# Mutating an antibody Fv against an ArsR family regulator

The target is an ArsR family transcriptional regulator from Lactobacillaceae.

Target sequence: MEKERTLAAFAAVMPAFAIFQDARRQQLMTELCCKEELTVNELTATTSLSRPAVSHHLKLMLDAGVIKVRQVGVERRYSPNLAPVIAQLKELTTALES

Starting Fv, with its heavy (HC) and light (LC) chains each numbered sequentially: VH: EVQLQESGAELMKPGASVKISCKATGYTFDPNYAEWIKQRPGHSLEWIGEIDVTYGDTYYNEKVKGKVTFTADASSNTAYMQLSSLTSEDSAVYYCARGAGTHDYWGQGTTLTVSS VL: DIELTQSPATLSVTPGDSVSLSCRASQSSDTDAHWYQQKSHESPRLLIKYTSELASGIPSRFSGSGSGTDFTLSINSVETEDFGVYFCQQDSDTSITFGGGTKLDIK

Every structure and binding outcome here is a computational prediction, and none comes from an assay.

## Step 1: HC Pro31→Asn and LC Thr31→Ser

HC Pro31 has no consistent contact with the target, and LC Thr31 only grazes target Asn41 and Arg51. With both mutations in place, the binder is predicted to outperform the starting design, so they are carried forward.

HC Asn31 brushes target Ser48, and LC Ser31 keeps the same faint contacts, while LC Asp30 stops packing against target Asn41. These small shifts do not explain the gain.

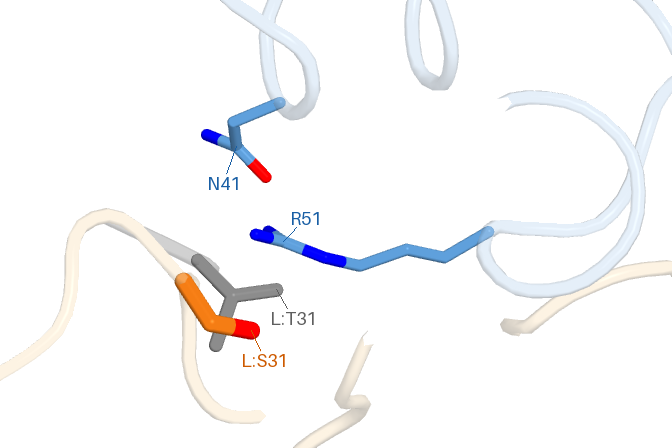
LC Thr31→Ser beside target Asn41 and Arg51, with the old side chain gray, the new one orange and target residues blue. Here and below, any dashes link polar atoms that lie close in one sampled model; the description keeps to bonds found in a majority of the models.

## Step 2: HC Ala34→Met, HC Thr54→Leu and LC Asp30→Glu

Neither HC residue engages the target. LC Asp30 makes a backbone hydrogen bond to target Asn41 and a salt bridge to target Arg51. There is reason to expect that these mutations make binding weaker than in the best design so far, and they are dropped.

The longer LC Glu30 bridges to target Arg51 and Arg76 and rests against target Val74 and Glu75, but gives up the backbone bond. Added contacts may not repay that loss, though the HC mutations could also be responsible.

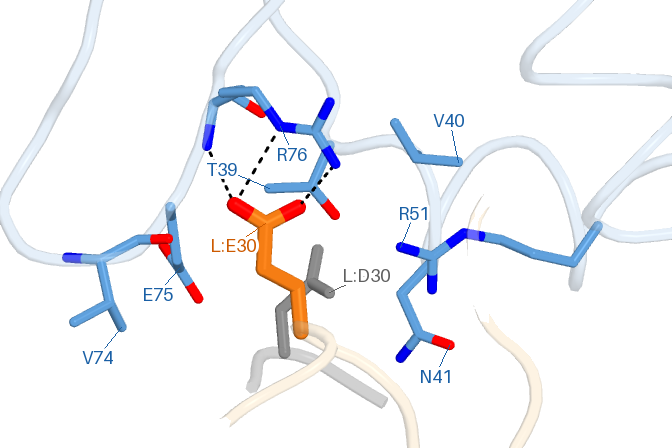
LC Asp30→Glu among target Asn41, Arg51, Val74, Glu75 and Arg76.

## Step 3: HC Tyr33→Ala, HC Gly99→His, HC Gly101→Asn and LC Asp32→Tyr

HC Tyr33 lies against target Leu49, Ser50 and Ala53, neither glycine makes lasting contact, and LC Asp32 hydrogen-bonds to target Asn41. If you make these mutations, predicted binding goes up. All four are kept.

HC Ala33 forms a backbone-to-backbone hydrogen bond with target Ser48. HC His99 covers target Ser48 through Ser50 and bonds to the backbone of target Leu49. HC Asn101 skims the surface, and LC Tyr32 packs against target Asn41. Plausibly, removing the ring at HC 33 lets the backbones approach while histidine fills the space alongside.

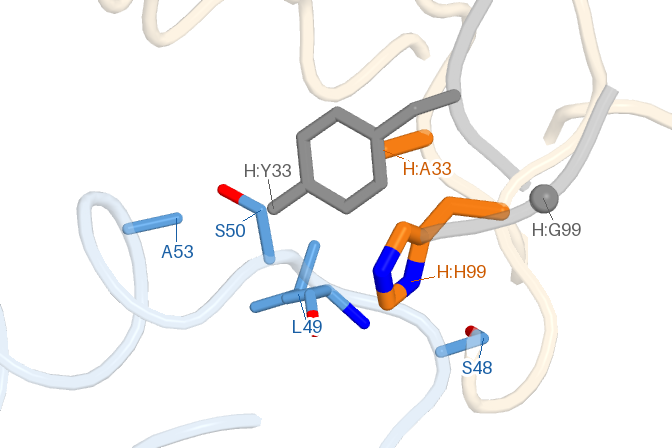
HC Tyr33→Ala and HC Gly99→His with target Ser48, Leu49, Ser50 and Ala53.

## Step 4: LC Ser29→His, LC Asp30→Ser, LC Asp93→Leu and LC Ser95→Tyr

LC Asp93 forms salt bridges with target Arg51 and Arg76 and a hydrogen bond with target Ser55. LC Asp30 makes backbone hydrogen bonds to target Asn41 and Arg51, while both serines are peripheral. The mutations leave the binder's predicted hold much looser than that of the best design so far, and are discarded.

No reliable bound arrangement emerges. Removing two carboxylates from beside the target's arginines is a likely cause.

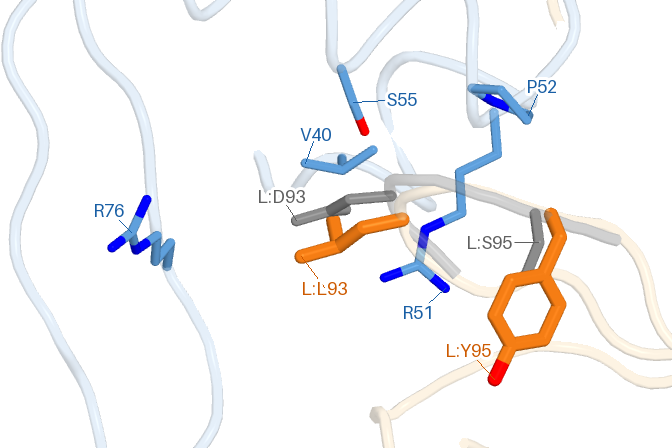
LC Asp93→Leu and LC Ser95→Tyr near target Arg51, Pro52, Ser55 and Arg76.

## Step 5: HC Asp30→Thr, HC Tyr55→Glu and HC Tyr59→Trp

Let's talk about these HC mutations. HC Asp30 has no stable target contact, HC Tyr55 rests on target Asp22 and Arg24, and HC Tyr59 on target Ala53 and His56. Together the mutations are predicted to help binding, and they join the best design so far.

HC Trp59 extends the packing to target Leu49 and His57 and hydrogen-bonds to target His56. HC Thr30 grazes target Arg24, and HC Glu55 lies against it, close to the like charge of target Asp22. The broad indole with its NH donor is a plausible source of the gain, but is not tested alone.

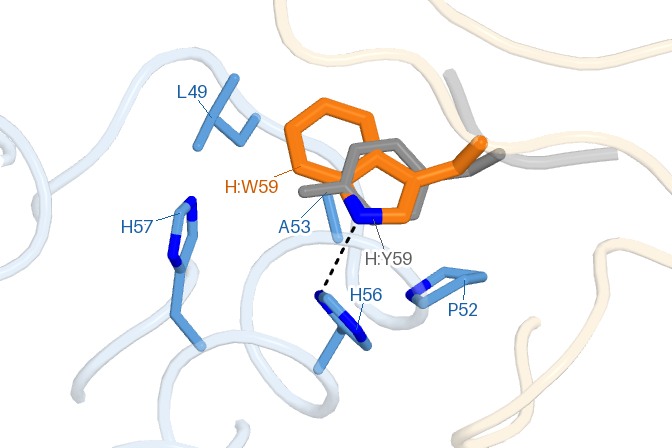
HC Tyr59→Trp with target Leu49, Ala53, His56 and His57.

## Step 6: HC Asp52→Glu, HC His99→Gly and HC Asn101→Asp

HC Asp52 forms a salt bridge with target Arg24 and touches target Leu49. HC His99 covers target Ser48 through Ser50, and HC Asn101 brushes target Ala45. With these mutations in place, the binder is predicted to fall far short of the best design so far.

HC Glu52 keeps the bridge and HC Asp101 remains marginal, but HC Gly99 loses the histidine's packing and hydrogen bond. HC Trp59 also loses target Leu49 and His57. Thinner packing probably contributes.

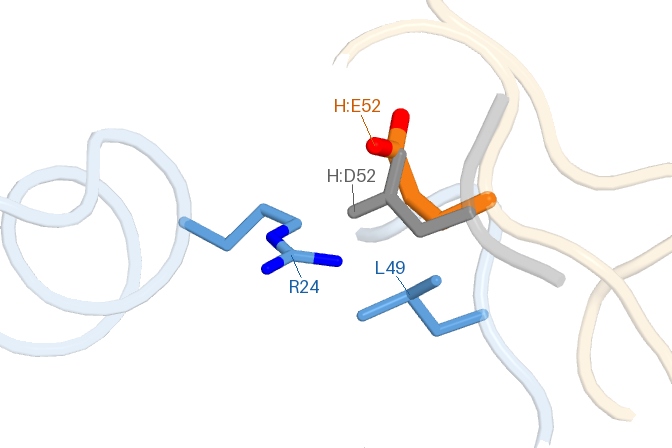
HC Asp52→Glu beside target Arg24 and Leu49.

## Step 7: HC Ala33→Leu, LC Asp30→Glu and LC Tyr32→Asp

HC Ala33 bonds to the backbone of target Ser48, LC Asp30 engages target Asn41 and Arg51, and LC Tyr32 leans on target Asn41. There is reason to expect much weaker binding from these mutations, so none is kept.

LC Asp32 hydrogen-bonds to target Asn41, while LC Glu30 makes only glancing contacts. HC Leu33 meets target Leu49 and Ser50 but loses the backbone bond, and HC Glu50 loses part of its hold on target Ser50. Bulk at HC 33 may push this loop away.

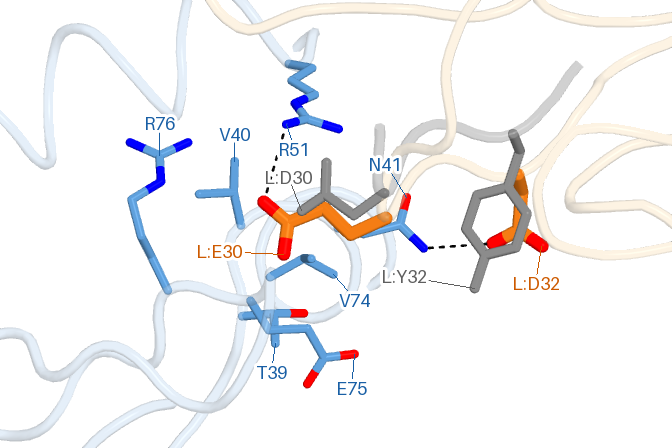
LC Asp30→Glu and LC Tyr32→Asp near target Asn41, Arg51, Glu75 and Arg76.

## Step 8: HC Glu50→Phe, LC Tyr32→Phe and LC Asp93→Gly

HC Glu50 hydrogen-bonds to the backbone and side chain of target Ser50. LC Tyr32 touches target Asn41, and LC Asp93 pairs with target Arg51 and Arg76. If you make these mutations, predicted binding goes down sharply, and the best design so far stands.

The complex cannot be modelled with confidence. Neither phenylalanine nor glycine can replace a carboxylate's polar bonds, which may explain the drop.

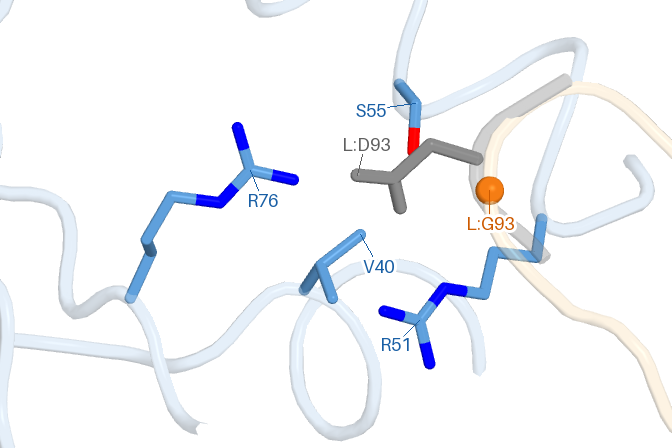
LC Asp93→Gly, overlaid on the earlier design's pose, with target Arg51, Ser55 and Arg76.

## Step 9: HC Asn101→Tyr and LC Ile96→Gln

HC Asn101 just reaches target Ala45, and LC Ile96 sits against target Pro52. The pair leaves the modelled hold on the target far looser, and is set aside.

HC Tyr101 gains packing against target Ala45, but LC Gln96 only skims target Ser50 and Pro52. The nonpolar proline ring probably prefers isoleucine to an amide, although a cost from the tyrosine cannot be excluded.

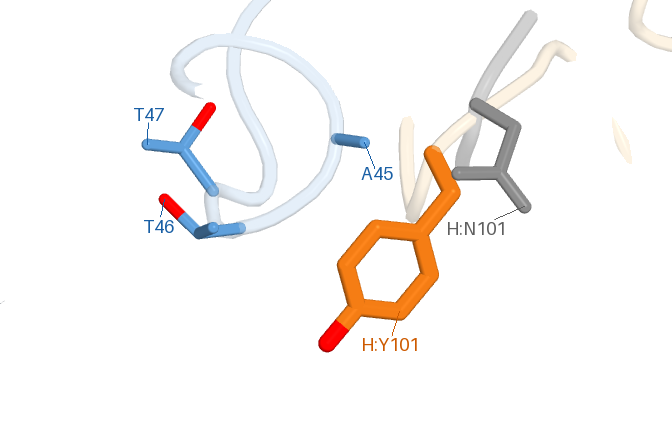
HC Asn101→Tyr beside target Ala45, Thr46 and Thr47.

## Step 10: HC Asp52→Glu and HC Asn101→Val

Let's talk about lengthening HC Asp52, which contacts target Arg24 and Leu49, while replacing HC Asn101 at the edge of target Ala45. The combination is predicted to hurt binding badly and is not kept.

HC Glu52 retains both partners, and HC Val101 makes no lasting contact. HC Trp59, however, loses its packing with target Leu49 and its hydrogen bond to target His56. As in step 6, an extra methylene at HC 52 may preserve the salt bridge while disturbing the neighboring fit.

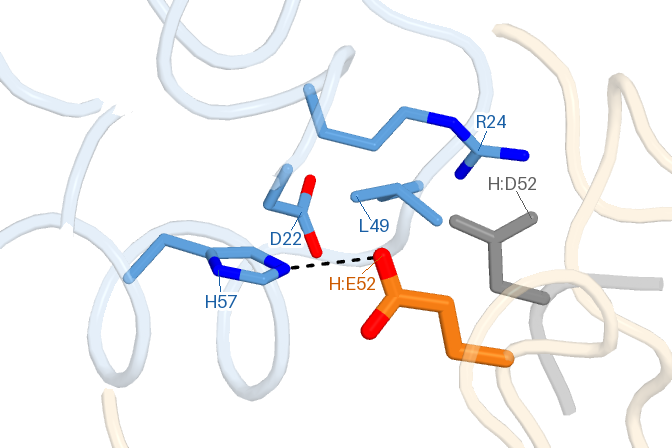
HC Asp52→Glu with target Asp22, Arg24, Leu49 and His57.

## Step 11: HC Asp52→Ser and LC Asp30→Ala

These aspartates form salt bridges with target Arg24 and Arg51, respectively. With both replaced, the binder is predicted to underperform the best design so far by a wide margin.

HC Ser52 hydrogen-bonds to target Arg24, and LC Ala30 keeps the backbone bond to target Asn41, but both bridges disappear. So do bonds to the backbone of target Ser48 and Ser50. A new bridge from HC Asp57 to target Arg24 apparently cannot compensate.

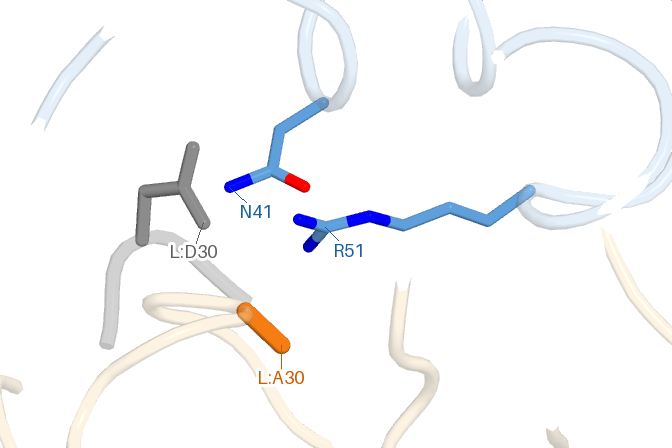
LC Asp30→Ala by target Asn41 and Arg51, with the old binder overlaid on the new pose.

## Step 12: HC Glu50→Ser and LC Tyr32→His

HC Glu50 hydrogen-bonds to target Ser50, and LC Tyr32 rests on target Asn41. We can expect these mutations to make binding much weaker, so they are dropped.

LC His32 preserves the packing, but HC Ser50 hardly reaches target Ser50, and HC Trp59 loses much of its contact. Serine is polar, yet seems too short to stand in for glutamate.

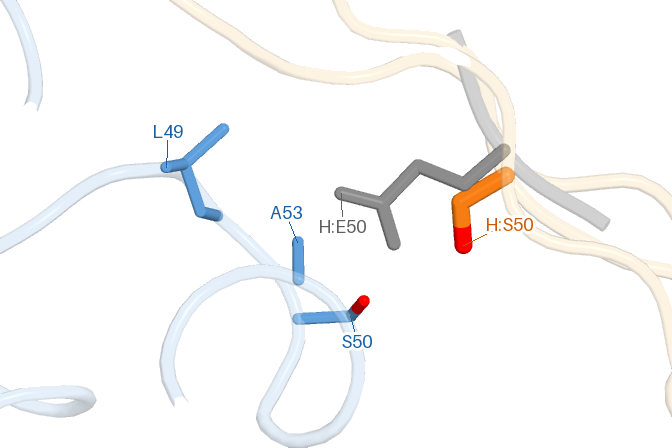
HC Glu50→Ser facing target Leu49, Ser50 and Ala53.

## Step 13: HC Asp52→Ile, HC Asp57→Thr, LC Ser92→Tyr and LC Thr94→Leu

HC Asp52 pairs with target Arg24, HC Asp57 sits near the like-charged target Asp22, and both LC residues graze target Pro52. If you make all four mutations, computed binding falls steeply, and none is retained.

No dependable pose is available to inspect. Losing the salt bridge may outweigh any relief of repulsion, and the larger LC side chains may crowd the interface.

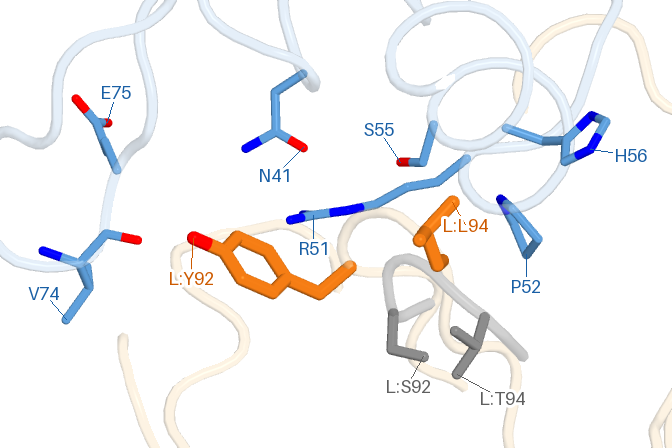
LC Ser92→Tyr and LC Thr94→Leu, overlaid on the earlier design's pose, near target Arg51, Pro52 and Ser55.

## Step 14: HC Asn31→Tyr and LC Ser92→Phe

HC Asn31 makes a backbone hydrogen bond to target Ser48, and LC Ser92 lightly touches target Arg51 and Pro52. These mutations leave the predicted hold far looser than that of the best design so far.

The binder's placement becomes uncertain, so contacts offer no explanation. Together with step 13, this hints that LC 92 lacks room for an aromatic ring.

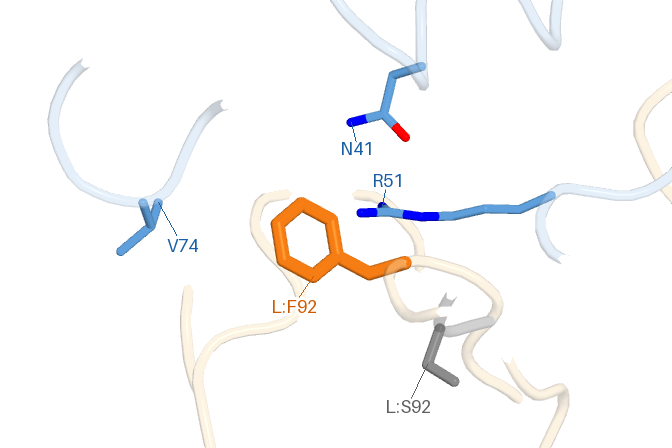
LC Ser92→Phe, overlaid on the earlier design's pose, with target Asn41, Arg51 and Val74.

## Step 15: HC Asn32→Asp, HC Glu55→Asn, LC Thr94→Ile and LC Ile96→Ser

Let's talk about mutations spanning both chains. HC Asn32 rests on target Ser48 and HC Glu55 on target Arg24, while LC Thr94 brushes target Pro52 and LC Ile96 packs against it. The set is predicted to hurt binding and is discarded.

HC Asp32, HC Asn55 and LC Ile94 make only faint contacts, LC Ser96 loses touch, and HC Ala33 loses its backbone bond. Lost packing probably outweighs removing a negative charge near target Asp22.

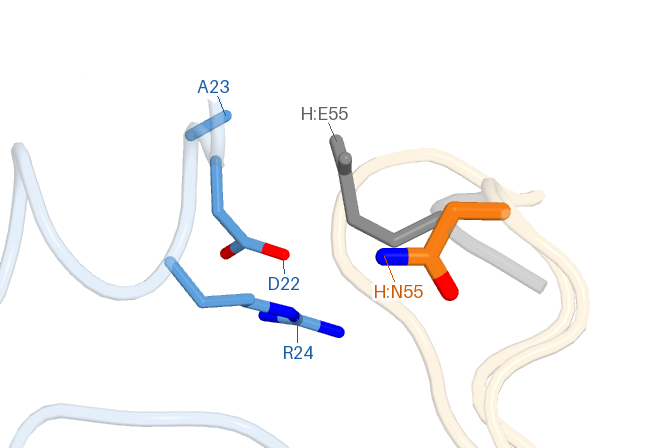
HC Glu55→Asn beside target Asp22, Ala23 and Arg24.

## Step 16: HC Asn32→Tyr and HC Ala33→Ile

Both residues engage target Ser48, HC Asn32 by packing and HC Ala33 through its backbone. With these mutations in place, the binder is predicted to trail far behind the best design so far.

HC Tyr32 keeps its contact. HC Ile33 meets target Leu49 but loses the backbone bond, and HC Glu50 releases the backbone of target Ser50. This echoes step 7, again suggesting that HC 33 needs to be small.

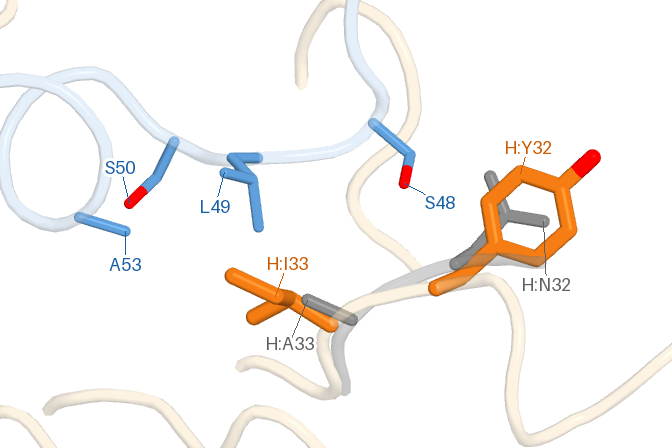
HC Ala33→Ile and HC Asn32→Tyr with target Ser48, Leu49, Ser50 and Ala53.

## The final design and what the target wants

The best design overall combines steps 1, 3 and 5. It is predicted to bind far better than the start, with moderate confidence in the modelled interface.

Final sequence: VH: EVQLQESGAELMKPGASVKISCKATGYTFTNNAAEWIKQRPGHSLEWIGEIDVTEGDTWYNEKVKGKVTFTADASSNTAYMQLSSLTSEDSAVYYCARHANTHDYWGQGTTLTVSS VL: DIELTQSPATLSVTPGDSVSLSCRASQSSDSYAHWYQQKSHESPRLLIKYTSELASGIPSRFSGSGSGTDFTLSINSVETEDFGVYFCQQDSDTSITFGGGTKLDIK

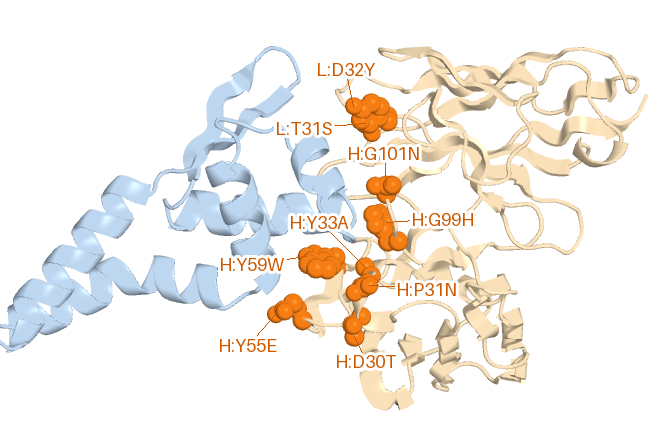
The final complex, with the target pale blue, the binder pale orange and side chains that differ from the start as orange spheres.

Because the mutations always come in groups, preferences at single positions are inferences. Around the target loop from Ser48 to Ser50, the predictions favor a close, hydrogen-bonded fit: a small alanine at HC 33, histidine at HC 99 and the reach of glutamate at HC 50. On the adjoining target helix, they favor tryptophan at HC 59 against target His56 and His57, and nonpolar isoleucine at LC 96 against target Pro52.

For the target's arginines, they favor short acidic side chains: HC Asp52 for target Arg24, LC Asp30 for target Arg51, and LC Asp93 for target Arg51 and Arg76. They disfavor removing these charges, lengthening HC Asp52 or LC Asp30, stripping back the side chains at HC 50 or HC 99, and adding bulk at HC 33 or LC 92.